Researcher: What surface of the target does this binder cover?

Modeller: Mainly the nonpolar face of a helix near the N-terminus of an ENTH-domain-containing protein from Neocallimastigaceae, plus a charged patch nearby. Every structure and outcome we discuss is a computed prediction, with no assay behind it.

Researcher: The target sequence is: MDSFKNMTYWDAVGILNKVKNVVMNYSEWEIKVRDATNNEPWGASSTLMKEIARGTYQIDSFNDIMNTIYTRLTECTDDKWRQCYKALQLLEYLIKNGSEKVVKSCHENIYVIRALQKFIYVDPNGKDQGINGIISNKIYKKFNKSFQKKKKKNSILIF

The starting minibinder, with 82 residues, is: MSEKEEFIEVIEKLIEILEKILEFVEENMDPDDDDVRDFIKEIKEIIKLLEKRKDVASDDGSHGSSPNYSSYDQILDQVFKE

Here is the predicted structure of the unmutated complex.
């Protein structure tokens, strides 16, 4: 097979990711979260997002999902802002559509999330991109709004 | 024929694939593009990791964190099925 001669850049990215998943021994759920929070210019599919949300109801996959999200957030750099943006976007989705344990986990890990504030930029012209490593204030505010709303609704179940 | 020799052979094939990908990217993409530069760095990091695992396996294989050999075989199949 000589597919390397007709290879696109994104084909090369896909091959590296497949090799990396095995070399790093990522679990199925770690792979799913990493796929949803990658550096590609397009977003995760709704099917993938729903699968991850369903996974938050299983104790074994829950920890893999959440730990991988927090790892993505701690790897936030100027050059990897898409991964960080997508991780926060996924986390907001899971607060709304996943297990109630997601909200508790966010509370316990709130300092990882709050550390992202140094990357937040308020664009006076309405641009919502994290240029120069600044994460859009829009996604952080959306996350925080959803997080606070769910905390209030879950107050009876909070430990 | 041994599991050790098969593992080393698979690692060498993976390194060869990654080196061909690296050559493709360096010849066809702008290395001043931040995404391309990060991708090149990542390829090199994985190659280095694979080389370390090959060296450990060659010495005596006493490491308790050896990867699953069957998973590596499946990667080669998946790459060529594209």
């Amino acid at each position: 097979m000589d597919s390397f001669k007709n290879m696109t850049y994104w084909d090369a990215v896909g091959i590296l990711n497949k090799v990396k998943n095995v070399v790093m021994n990522y679990s199925e759920w770690e792979i799913k979260v990493r796929d949803a929070t990658n550096n590609e210019p397009w977003g995760a599919s709704s099917t993938l997002m729903k699968e991850i949300a369903r996974g938050t109801y299983q104790i074994d996959s829950f920890n893999d999902i959440m730990n991988t999200i927090y790892t993505r957030l701690t790897e936030c750099t100027d050059d990897k802002w898409r991964q960080c943006y997508k991780a926060l976007q996924l986390l907001e989705y899971l607060i709304k559509n996943g297990s109630e344990k997601v909200v508790k986990s966010c509370h316990e890990n709130i300092y990882v999330i709050r550390a992202l504030q140094k990357f937040i930029y308020v664009d006076p012209n309405g641009k919502d991109q994290g240029i120069n490593g600044i994460i859009s204030n829009k996604i952080y505010k959306k996350f925080n709004k959803s997080f606070q709303k769910k905390k209030k609704k879950n107050s009876i179940l909070i430990f | 024929m041994s599991e050790k020799e098969e593992f080393i052979e698979v690692i060498e094939k993976l390194i060869e694939i990654l080196e061909k990908i690296l050559e493709f990217v360096e010849e066809n993409m702008d290395p001043d593009d931040d995404d391309v530069r990060d991708f090149i760095k990542e390829i090199k990091e994985i190659i280095k990791l694979l080389e370390k695992r090959k060296d450990v396996a060659s010495d005596d294989g006493s490491h308790g964190s050896s990867p699953n050999y069957s998973s590596y075989d499946q990667i080669l199949d998946q790459v060529f099925k594209e």

What does E42D/I75T do?

Modeller: It is predicted to improve binding, so this mutant becomes the parent, the design that further mutations build on. In binder helix 2, Glu42 touches target Leu16 and pairs with Lys20; the shorter Asp42 leaves Leu16 but forms salt bridges to both Lys20 and Lys80. In helix 3, Thr75 keeps isoleucine's contacts with target Val19 and Val22 and adds Lys18. Either mutation could be responsible.

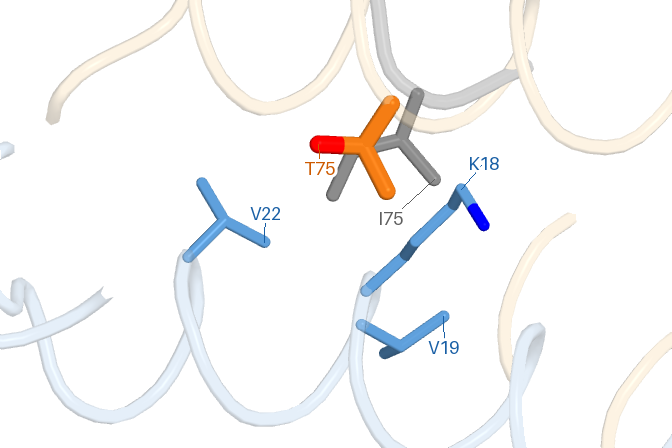
I75T, with the old side chain gray, the new one orange, and target Lys18, Val19 and Val22 blue. Dashes in these pictures mark polar contacts in a single prediction; the text counts only contacts that most of the models share.

Researcher: And I17K/D35V/V36D/L49G?

Modeller: That mutant is a far poorer predicted binder, with no reliable placement on the target. In the parent, Ile17 grazes target Phe4 and Ile15, Val36 meets target Tyr9, and Leu49 covers target Val23. Binder Asp35 pairs with target Arg82 and hydrogen-bonds to Asn39. Removing that carboxylate while putting charges at nonpolar contacts probably hurts in several places.

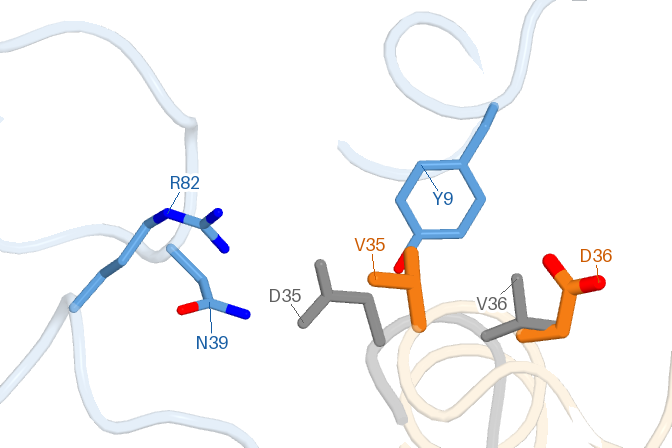
D35V/V36D beside target Tyr9, Asn39 and Arg82.

Researcher: How does L18A/F24L/Y72F/E82K fare?

Modeller: It is predicted to bind worse, and the binder shifts. Ala18 only brushes target Leu16, where leucine covers Leu16 and Val19. Binder position 24 trades target Met7 for Phe4, position 72 loses target Val23, and the charge reversal at 82 removes a salt bridge to target Lys18. These losses plausibly add up.

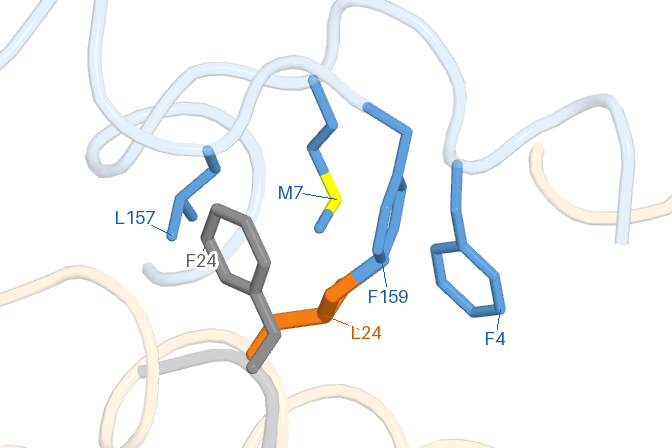
F24L near target Phe4 and Met7, with the old binder laid onto the new pose.

Researcher: What about D42G/Y72N/Q78D/V79S?

Modeller: It is predicted to impair binding severely, leaving no dependable complex. Glycine cannot make Asp42's bridges to target Lys20 and Lys80. Binder Tyr72, Gln78 and Val79, which lie against target Val22 and Val23, Lys18, and Ile15 respectively, all become smaller polar residues, probably weakening helix 3's grip.

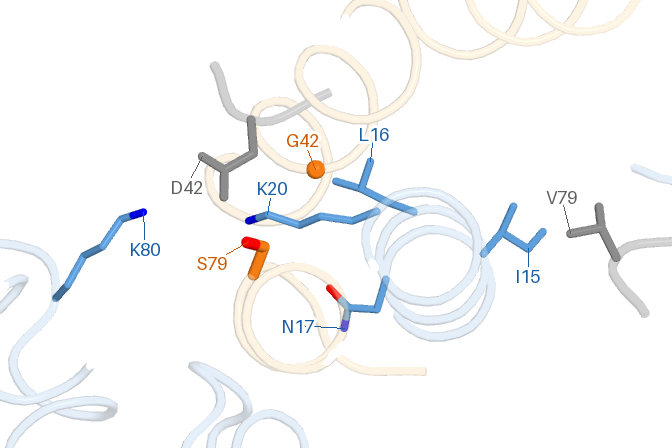
D42G/V79S laid onto the parent's pose, near target Ile15, Lys20 and Lys80.

Researcher: What happens with I43V/N68M?

Modeller: Predicted binding is about the same, so the parent stays. Binder Val43 still reaches target Leu16 despite being a carbon shorter. Binder Asn68 only skims target Asn25, and methionine there finds no lasting partner.

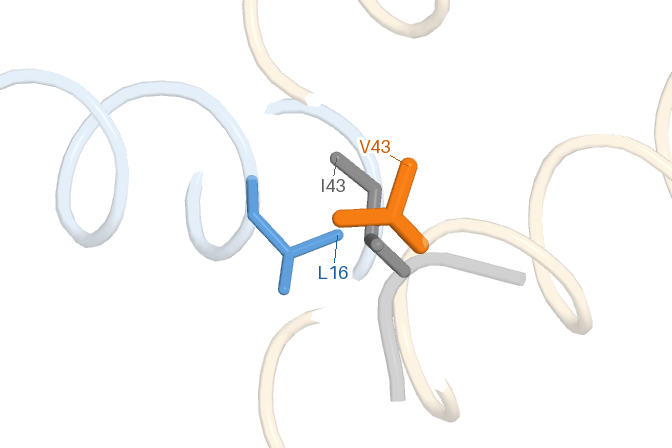
I43V beside target Leu16.

Researcher: And F24W/V79I?

Modeller: This is a comparable predicted binder and is not kept. Binder Phe24 touches target Met7, while the larger tryptophan also spans Thr8 and Tyr9. Either residue at binder position 79 meets target Ile15. Elsewhere, binder Asp35 loses its bridge to target Arg82, which may offset the added coverage.

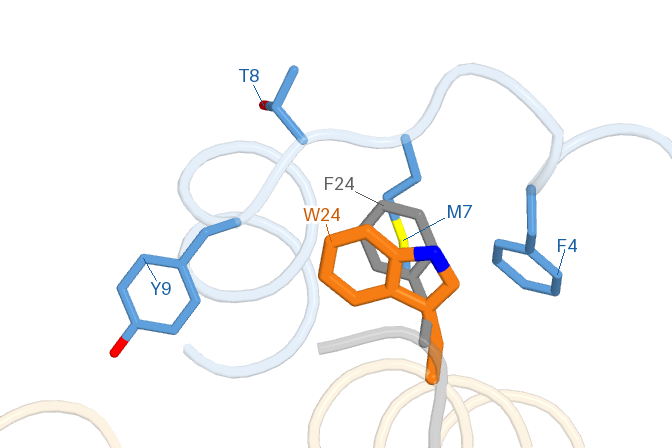
F24W with target Phe4, Met7, Thr8 and Tyr9.

Researcher: What comes of L18F/S71A?

Modeller: Predicted binding hardly moves, and the parent stands. Binder Phe18 adds target Ile15 to leucine's partners, Leu16 and Val19, and binder Ala71 sits against target Val22, which serine only grazes. However, binder Ile21 loses target Met7 and Ile15, so contact seems mostly redistributed.

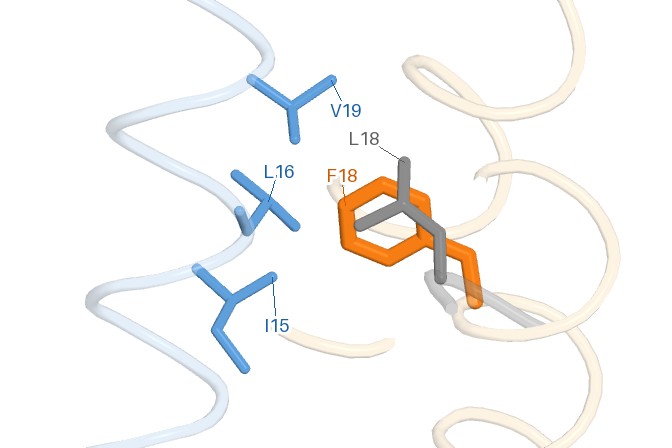
L18F with target Ile15, Leu16 and Val19.

Researcher: How about D35E/L50V?

Modeller: The mutant is predicted to bind about equally well and is set aside. Glu35 keeps aspartate's links to target Asn39 and Arg82 but loses the backbone hydrogen bond to Tyr9. Binder Val50, like leucine, touches target Val23. Both mutations preserve the local chemistry, which may explain the tolerance.

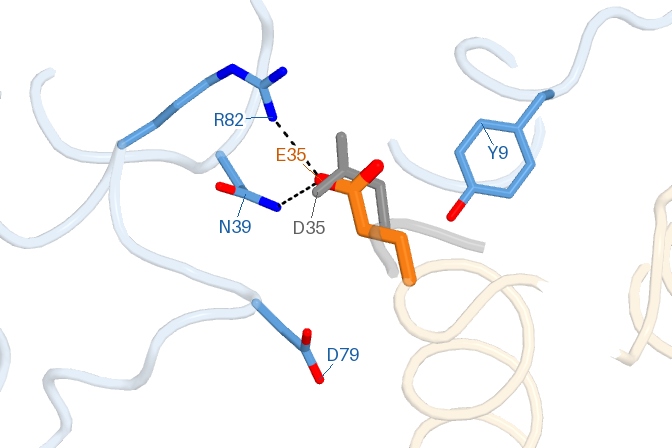
D35E among target Tyr9, Asn39, Asp79 and Arg82.

Researcher: What does I46R/S71A do?

Modeller: It makes a much poorer predicted binder, without a trustworthy pose. Binder Ile46 rests against target Leu16 and Lys20, so arginine would bring positive charge beside a nonpolar side chain and a lysine. S71A, near target Val22, is tolerated alongside L18F, making I46R the likelier cause.

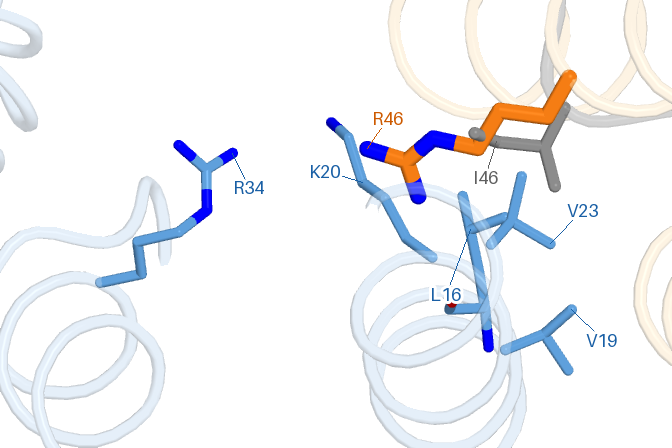
I46R laid onto the parent's pose, near target Leu16, Val19, Lys20 and Val23.

Researcher: And F24W/M29E/D35E/G61K?

Modeller: This mutant is predicted to bind better and becomes the parent. Trp24 again extends from target Met7 to Thr8 and Tyr9, and binder Glu29 keeps methionine's contact with that tyrosine. Binder Glu35 holds target Arg82 and the backbone hydrogen bond to Tyr9, but loses Asn39. Binder position 61 has no steady partner either way, and Asp42 loses its bridge to target Lys20. F24W and D35E each appear in neutral mutants, so the contacts do not single out a cause.

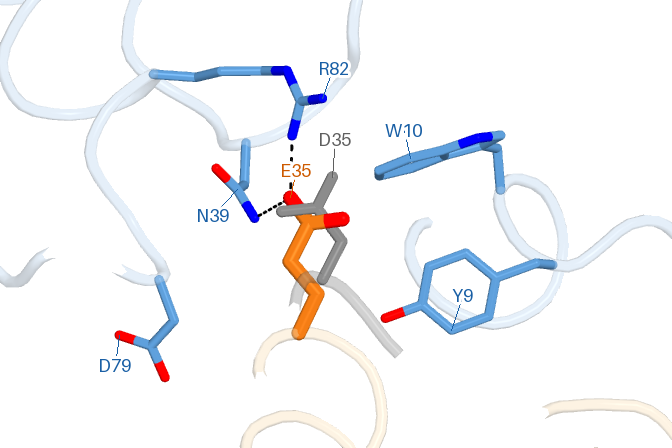
D35E with target Tyr9, Trp10, Asn39, Asp79 and Arg82.

Researcher: How does D38S/R53L/P67E/E82Q compare?

Modeller: It is predicted to bind far worse, in a shifted pose. Binder Arg53 touches target Val23 and hydrogen-bonds to its backbone; leucine does neither, perhaps freeing that end of helix 2. Binder Ser38 exchanges a salt bridge with target Lys80 for a hydrogen bond to Asp79. In the binder's loops, position 67 stays out of contact and 82 remains marginal.

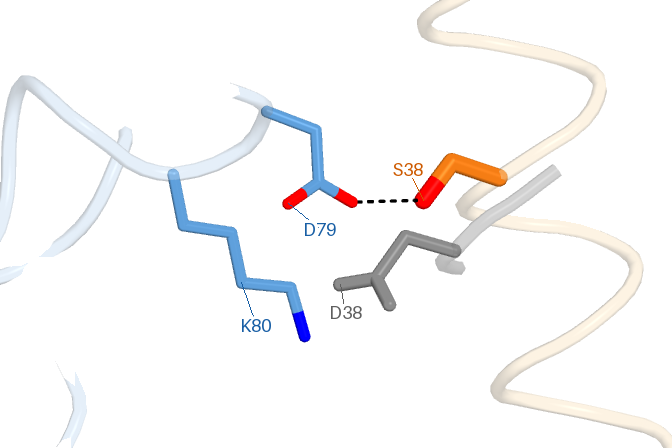
D38S beside target Asp79 and Lys80.

Researcher: What about E29M/D34N/I43L/L50Y?

Modeller: These mutations are predicted to impair binding greatly, and no convincing complex emerges. E29M restores the starting residue beside target Tyr9, and binder Asp34 only skirts target Asp79. Shape is a likelier problem: tyrosine at 50 may crowd target Val23, and leucine at 43 branches differently against target Leu16. Neither is isolated here.

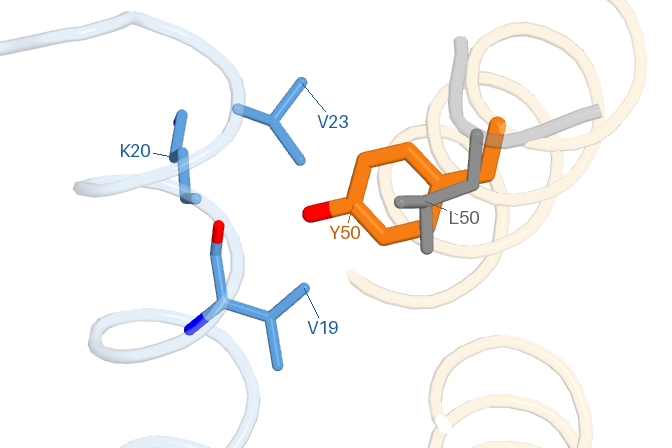
L50Y laid onto the parent's pose, near target Val19, Lys20 and Val23.

Researcher: And I21V/I43V?

Modeller: Predicted binding is essentially unchanged, so the parent remains. Binder Val21 gives up target Met7 but retains Phe4, Ala12 and Ile15, while binder Val43 still meets target Leu16. Modest trimming seems acceptable at both sites.

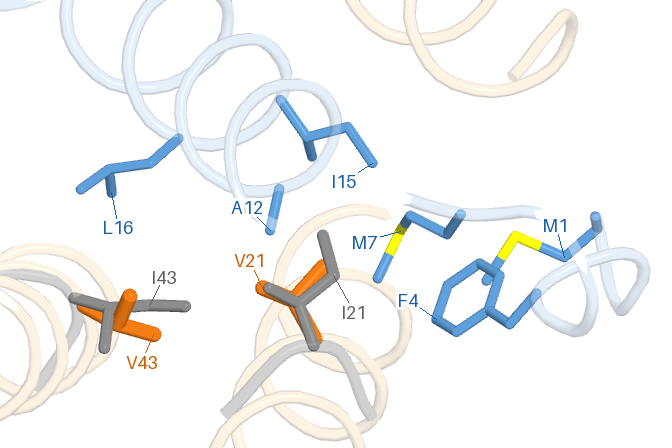
I21V/I43V with target Phe4, Met7, Ala12, Ile15 and Leu16.

Researcher: What happens with W24Y/V36L/Y72M?

Modeller: The result is a far poorer predicted binder that cannot be placed reliably. In the parent, Trp24 and Val36 both meet target Tyr9, and binder Tyr72 lies against target Val22. Reshaping the fit around Tyr9 or losing the ring at 72 could be responsible, suggesting that hydrophobicity alone is insufficient.

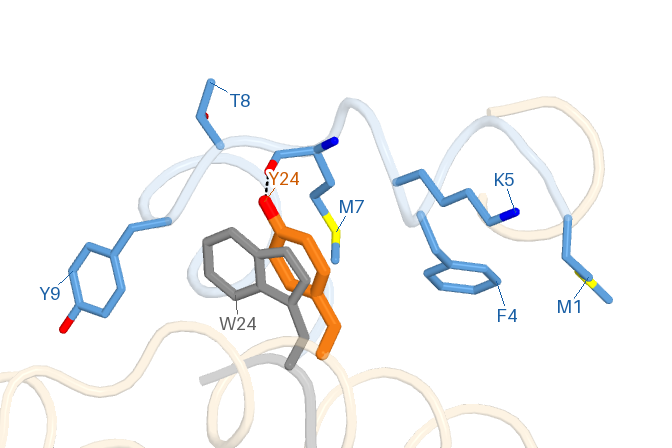
W24Y near target Phe4, Met7, Thr8 and Tyr9.

Researcher: How does D38S/N68M/V79I fare?

Modeller: It is a better predicted binder and is carried forward. Binder Asp38 pairs with target Lys80 but sits near the negative Asp79; neutral serine gives up the pair and hydrogen-bonds to that aspartate. Binder position 68 stays unengaged, and Ile79 keeps valine's contact with target Ile15. Relieved repulsion is a plausible reason, since N68M and V79I each occur in neutral mutants. Still, D38S is never isolated, and it also occurs in the much poorer mutant containing R53L.

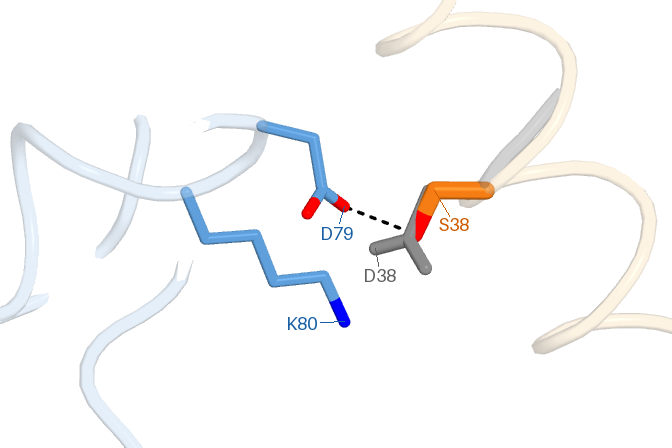
D38S beside target Asp79 and Lys80, with the old binder laid onto the new pose.

Researcher: Which design is best overall?

Modeller: That one, carrying F24W/M29E/D35E/D38S/E42D/G61K/N68M/I75T/V79I. It is predicted to bind far better than the start, with a confidently modelled interface. Its sequence is: MSEKEEFIEVIEKLIEILEKILEWVEENEDPDDDEVRSFIKDIKEIIKLLEKRKDVASDDKSHGSSPMYSSYDQTLDQIFKE

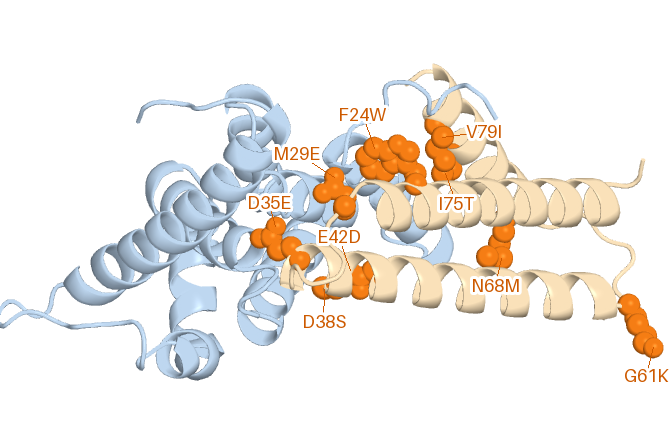
The whole final complex, with the target pale blue, the binder pale orange, and side chains that differ from the start as orange spheres.

Researcher: So what does this target want from a binder?

Modeller: The predictions favor well-fitted nonpolar coverage. Binder Leu18, Ile21, Phe39, Ile43 and Ile46 cover the target helix around Ala12, Ile15, Leu16 and Val19. An aromatic residue at binder position 24 and valine at 36 suit target Met7 to Tyr9. Binder Leu49, Leu50 and Tyr72 surround target Val23, whose backbone accepts a hydrogen bond from binder Arg53.

For the charged sites, they favor acids at binder positions 35, 42 and 82, facing target Arg82, Lys80 and Lys18, and a small neutral hydrogen-bond donor at 38, facing target Asp79. Valine appears tolerable at binder positions 21, 43 and 50. With the caution that mutations come in groups, the predictions argue against charge at 36 or 46, extra bulk at 50, drastic shortening of contact residues, and replacing Arg53 or Tyr72.